# Reading a nanobody interface on a LytTR-type domain

The target is an HTH LytTR-type domain-containing protein from Porphyromonas, possibly just one domain of it. The site lies mostly on strands, where nonpolar and aromatic side chains mix with polar ones, and extends into nearby loops.

Target sequence: MVVYKKSCHKEYMIVDFYDQICCLLGDSHRVYIIYNDFTVRSLPLSIEIAQEITRKFYFERINYYTIINTRYFQRVKSCRMLELKNGMKFKVSRRKWHLFKE

The binder is a 126-residue nanobody (VHH): QVQLVESGGGLVQAGDSLRLSCAASGRSVSDYNMGWFRQALGKEREFVAVILGSRGRRYYTDSVKGRFTISRDNAKNTVYLQMNSLKPEDTAVYYCARDDSADGGGFVLQRAYAYWGQGTQVTVSS

Predicted complex (target, then binder):
Amino acid sequence: MVVYKKSCHKEYMIVDFYDQICCLLGDSHRVYIIYNDFTVRSLPLSIEIAQEITRKFYFERINYYTIINTRYFQRVKSCRMLELKNGMKFKVSRRKWHLFKE
Amino acid sequence: QVQLVESGGGLVQAGDSLRLSCAASGRSVSDYNMGWFRQALGKEREFVAVILGSRGRRYYTDSVKGRFTISRDNAKNTVYLQMNSLKPEDTAVYYCARDDSADGGGFVLQRAYAYWGQGTQVTVSS
């Protein structure tokens, strides 16, 4: 496991190499990190904490359970659908949609 | 209603291999994201692997990558988990699951899966 210390929450870290992370999925209890090599890692931290940790690395929370790496943004589609370069698709909340539409 | 039936579990030694099967009724497994999860005694159910319906992309949890392989046989409507180089920490009940939303990005989350098998026990002794 590739990990470095990053946060005031000293028991949890997100990997320094943010360009390898496509997105994070989770809830108030656990998040899953989706890597570009198709590996999944889980951490026992809330998606809100994950959002705070990743904000300076061009990640964006797009709904209650999804944080995307905007460097992996591919396109938006009808019905508030967002697609990442790895083909994963997510519904964007109405509140966040303005960030992606033209 | 959709039925998923796991088989192939058992008691093995560390370093051994096992192949789990998940036979599905109904529509083709290639139309859906099909996942394997596992639950060790006293622990939460965790994501192991998924094969996506579109194009068959595969994802693995980091502890099994390189050792486990998910695959499917559309003619038999069956999903497999080939488990090589088994370790005692792989001991768990293994569950097959189907995600009805097929094109969703949430396939690592248990709540994405509407249908679950009964589970098959895998025990790896040292």

Numbering is sequential along each chain, not an antibody scheme. All structures and outcomes here are computed, and none is measured. Each mutant is built on and compared with the reference, the best design so far. Mutations always belong to the binder.

## V108M

In CDR3, V108 packs against target L25, Y32, I34 and V40. Would V108M be a step backward?

Prediction: Yes, binding worsens sharply. No reliable pose emerges, perhaps because methionine is too long for the space valine fills.

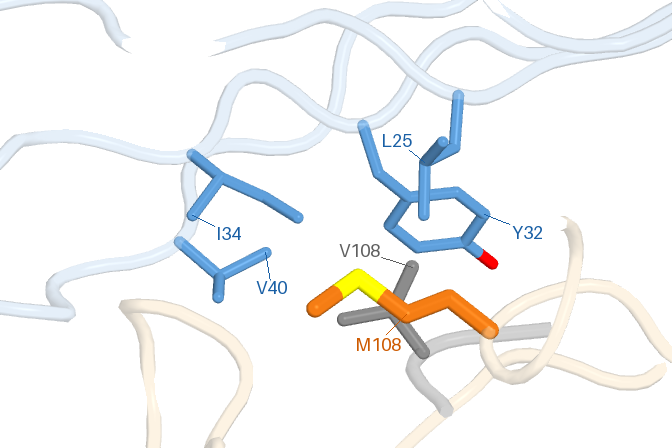
V108M beside target L25, Y32, I34 and V40, with the old side chain gray, the new one orange and target residues blue. Dashes in these pictures mark polar contacts in a single prediction; the discussion ignores those that don't recur across predictions.

## Y59R

Y59, in CDR2, rests on target I34, F38 and V40. With Y59R, would the binder hold on more firmly?

Prediction: No, far less firmly. Of those partners, arginine keeps only F38. Binder Y60 loses its backbone hydrogen bonds to target F38 and V40, and new contacts elsewhere do not compensate. A charge probably suits this nonpolar patch poorly.

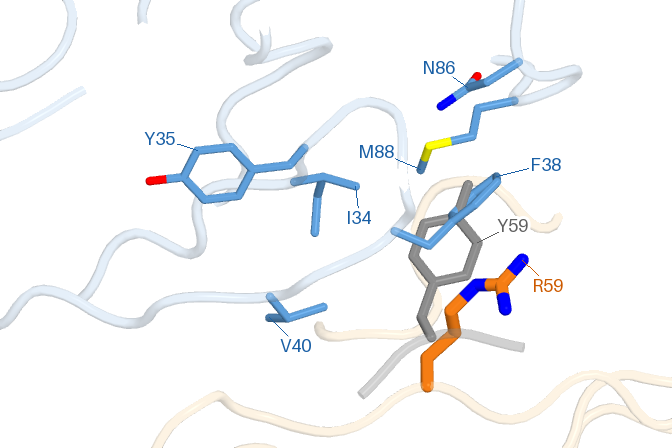
Y59R with target I34, F38 and V40.

## Y59M

Say whether Y59M, an uncharged replacement against target I34, F38 and V40, hurts or helps binding.

Prediction: It hurts. Methionine keeps F38 and V40 and reaches M88, but loses I34, and binder Y60's backbone bonds vanish again. The tyrosine ring may brace this strand-like pairing better than a flexible chain can.

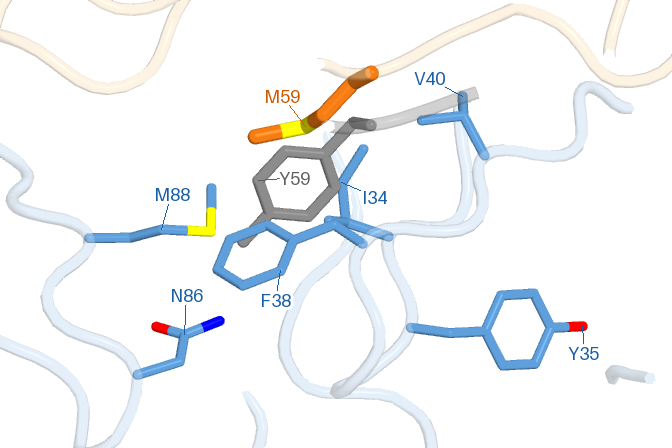
Y59M with target I34, F38, V40 and M88.

## V108P

Would V108P, where valine meets target L25, Y32, I34 and V40, set the binder back?

Prediction: No, it is more like standing still, and valine stays. Proline retains L25 and Y32, while binder F107 takes over I34 and V40. Although hydrogen bonds from binder T61 and G105 disappear, a compact nonpolar residue seems tolerable.

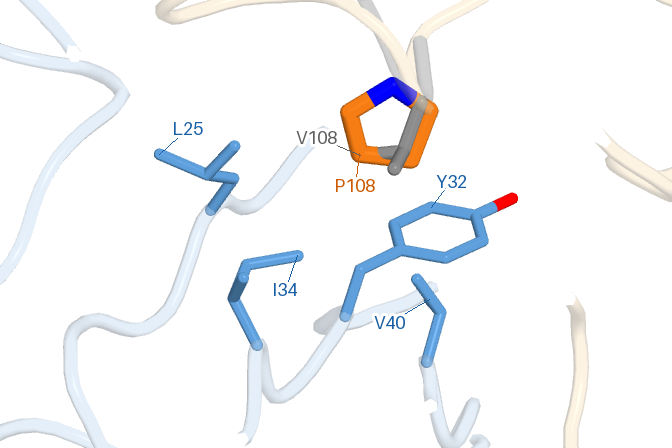
V108P with target L25, Y32, I34 and V40.

## R111N

R111, in CDR3, only grazes target G26, D27 and Y65. Would R111N tighten the hold?

Prediction: No, it is about as firm as before, and the reference is unchanged. Asparagine makes no lasting target contact, suggesting that arginine contributes little.

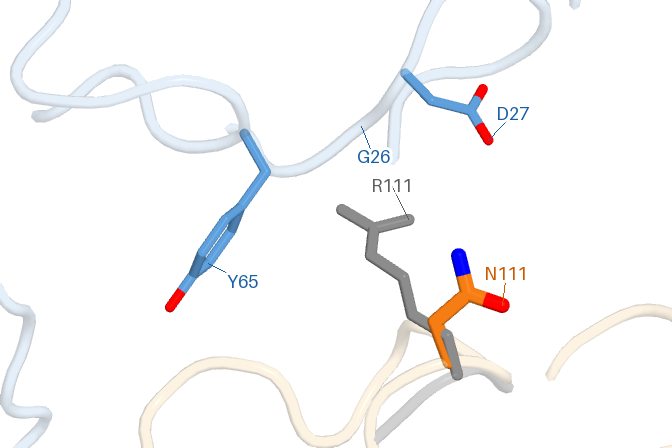
R111N with target G26, D27 and Y65.

## L109F/R111W

In CDR3, L109 lies against target L25 and Y32, while R111 brushes G26, D27 and Y65. Does L109F/R111W hurt or help?

Prediction: It helps, and becomes the reference. F109 adds G26 and Y65 to leucine's partners, and W111 packs on Y65. Broader aromatic packing may outweigh losses elsewhere, including binder D62's salt bridge to target R41. Neither mutation can be credited separately.

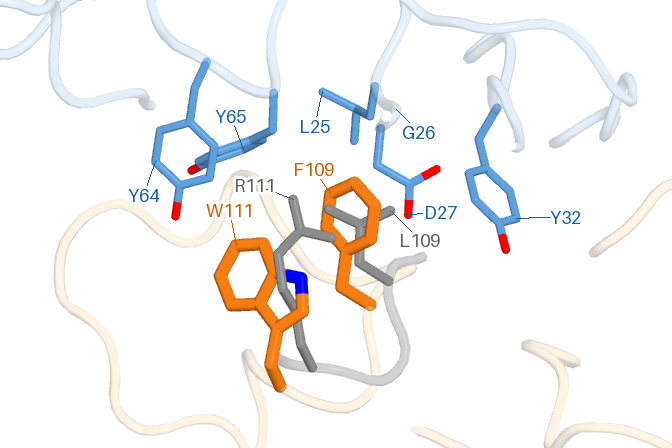
L109F/R111W with target L25, G26, Y32 and Y65.

## V108N

V108 now touches target L25, Y32 and V40. Would V108N be a step backward?

Prediction: Yes, a large one, with no dependable pose. Asparagine is close to valine in size, so burying its polar amide is the likely problem.

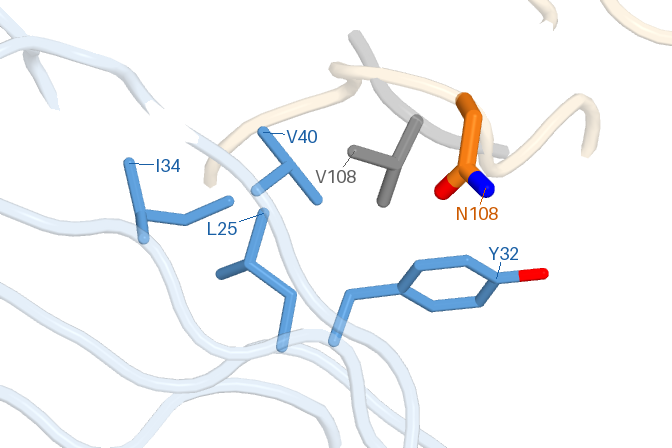
V108N with target L25, Y32 and V40.

## F109Y

F109 contacts target L25, G26, Y32 and Y65. Would F109Y give a firmer grip?

Prediction: No, a much weaker one. Tyrosine still packs on L25, G26 and Y32, and hydrogen-bonds to the backbone of G26 and Y65. These contacts do not explain the drop, though burying a hydroxyl may be costly.

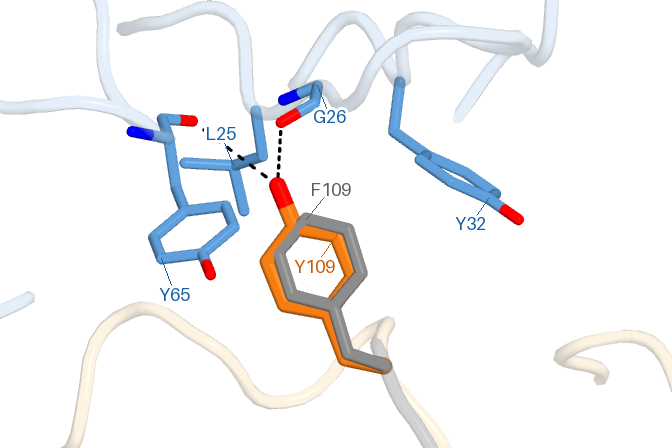
F109Y with target L25, G26, Y32 and Y65.

## V108M alongside F109 and W111

With valine against target L25, Y32 and V40, say whether V108M hurts or helps in this background.

Prediction: It hurts badly. The pose is again uncertain, consistent with limited room here in either background.

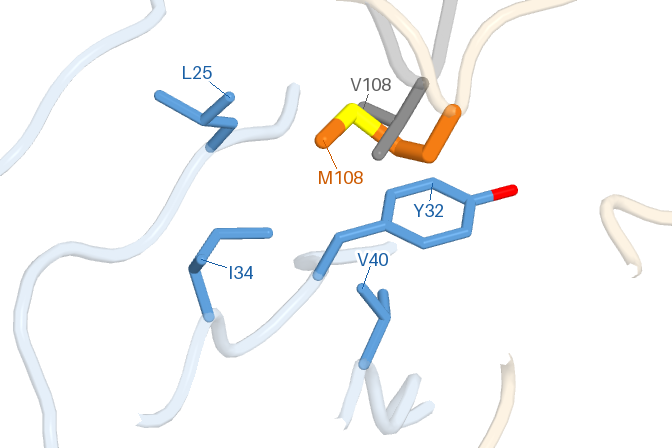
V108M with target L25, Y32, I34 and V40.

## F109R

Would F109R, replacing the ring against target L25, G26, Y32 and Y65, be a setback?

Prediction: Yes, binding worsens. Arginine packs on L25, D27 and Y65 but gives up G26 and Y32. Binder D62 regains its salt bridge to target R41, which apparently cannot offset losing the nonpolar ring.

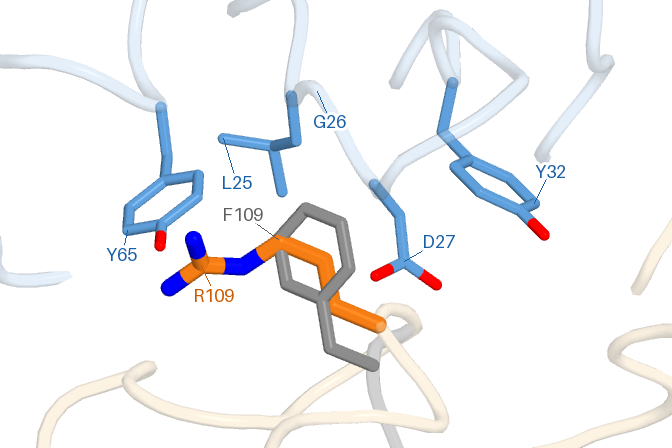
F109R with target L25, D27, Y32 and Y65.

## Y59R/F109L

Y59 packs on target I34, F38 and V40 and now hydrogen-bonds to N86, while F109 covers L25, G26, Y32 and Y65. Would Y59R/F109L bind more firmly?

Prediction: No, far less firmly, with no trustworthy pose. Y59R is damaging alone and may be enough to explain this. The share of F109L is unknown.

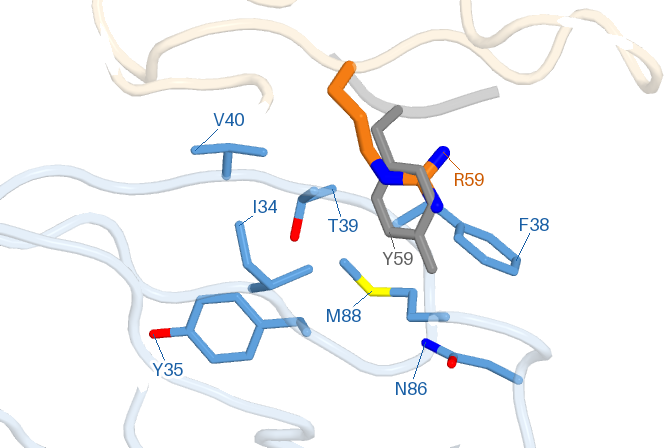
The Y59R mutation with target I34, F38, V40 and N86.

## F109Q

Does F109Q, at the contact with target L25, G26, Y32 and Y65, hurt or help?

Prediction: It hurts. Glutamine hydrogen-bonds to the G26 backbone and touches D27, but loses L25, Y32 and Y65. Polar contacts, including new ones elsewhere, seem a poor trade for nonpolar packing.

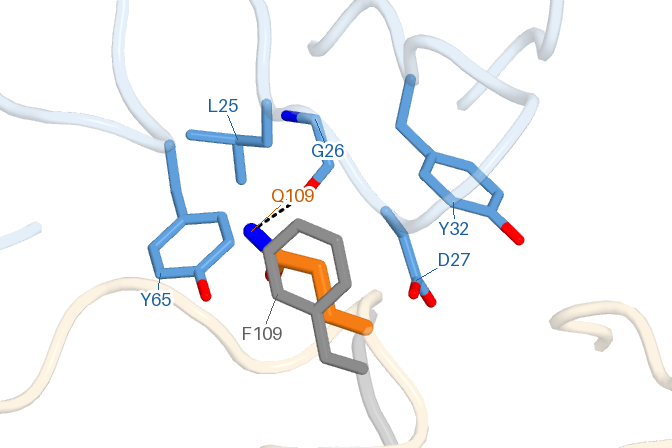
F109Q with target L25, G26, D27 and Y32.

## G105T/V108H

In CDR3, G105 forms a backbone hydrogen bond with target K89, and V108 sits against L25, Y32 and V40. Would G105T/V108H be a step backward?

Prediction: Yes, binding worsens greatly, and no convincing pose is found. Histidine's bulk and polarity would fit the other losses at 108, but threonine's effect cannot be separated.

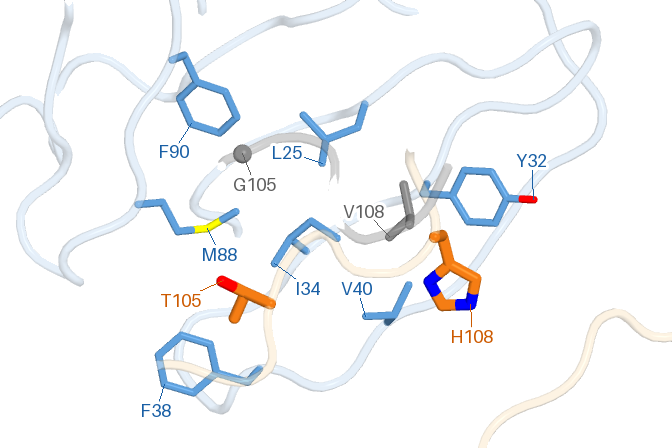
G105T/V108H with target L25, Y32, V40, M88 and F90.

## G106Y

G106, also in CDR3, makes only glancing contact with target Y65. Would G106Y strengthen the hold?

Prediction: Yes, it holds more firmly and becomes the reference. Tyrosine packs on L25, Y65 and F90 and hydrogen-bonds to N63 and T66, while binder F109 lets go of Y65. The ring probably fills vacant space, with polar partners ready for its hydroxyl.

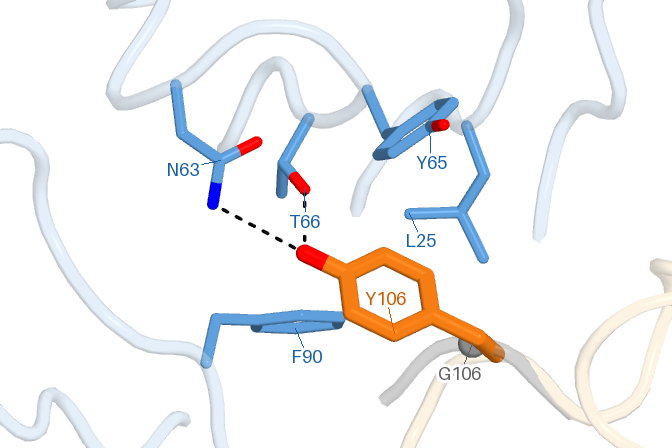
G106Y with target L25, N63, Y65, T66 and F90.

## G105S

In this reference, G105 only skims target L25, M88, K89 and F90. Say whether G105S hurts or helps.

Prediction: It helps, and is carried forward. Serine packs against M88 and F90 and hydrogen-bonds to the K89 backbone, plausibly anchoring the loop with little added bulk.

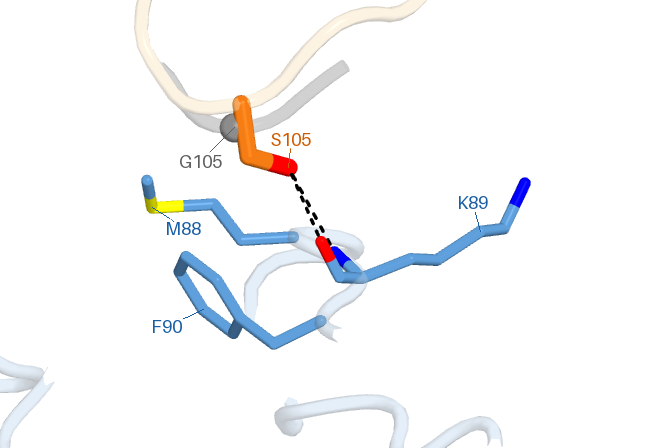
G105S with target M88, K89 and F90.

## S105K/Y106W

S105 contacts target M88, F90 and the K89 backbone. Y106 packs on L25, Y65 and F90 and hydrogen-bonds to N63 and T66. Would S105K/Y106W be a setback?

Prediction: Yes, a severe one. Tryptophan keeps the packing but loses the hydrogen bonds. Lysine retains F90 and the backbone bond, but leaves M88 and packs on K89. Binder D103 loses its salt bridge to K89, and binder F107 loses M88. Charge repulsion and the missing hydroxyl could both matter, and neither is isolated.

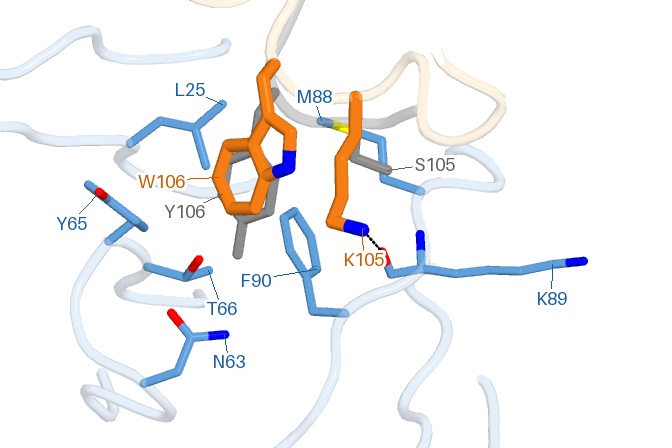
S105K/Y106W with target N63, T66, M88, K89 and F90.

## The resulting design

The best design carries G105S/G106Y/L109F/R111W, all in CDR3. It is predicted to bind far better than the start, with a confidently modelled interface.

Final sequence: QVQLVESGGGLVQAGDSLRLSCAASGRSVSDYNMGWFRQALGKEREFVAVILGSRGRRYYTDSVKGRFTISRDNAKNTVYLQMNSLKPEDTAVYYCARDDSADGSYFVFQWAYAYWGQGTQVTVSS

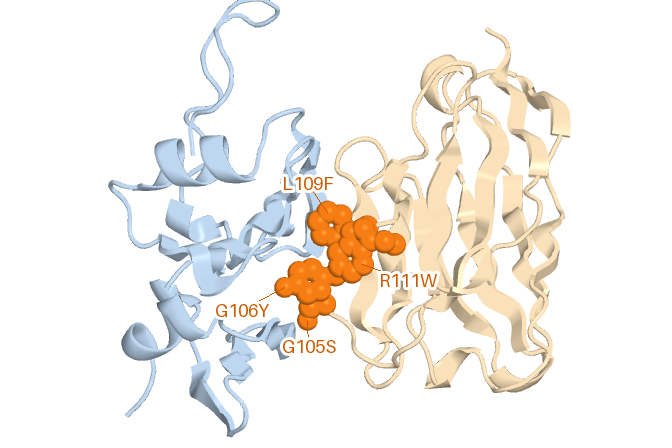
The whole final complex, with the target pale blue, the binder pale orange and side chains that differ from the start as orange spheres.

## What this target wants

The predictions favor tyrosine at binder position 59, covering target I34, F38 and V40 beside the backbone pairing made by binder Y60. Arginine and methionine both disrupt that pairing.

In CDR3, they favor a compact nonpolar residue at 108, valine or proline, against target L25 and Y32. Longer or polar side chains are best avoided there. At 109 they favor phenylalanine over tyrosine, arginine or glutamine. W111 adds packing on target Y65, although its benefit appears only jointly with F109.

Polar groups are favored in particular places: tyrosine at 106 combines packing with hydrogen bonds to target N63 and T66, and a small serine at 105 reaches the K89 backbone. The lysine and tryptophan pairing at those positions is one to avoid. Extra hydrogen bonds alone, as position 109 shows, do not ensure better predicted binding.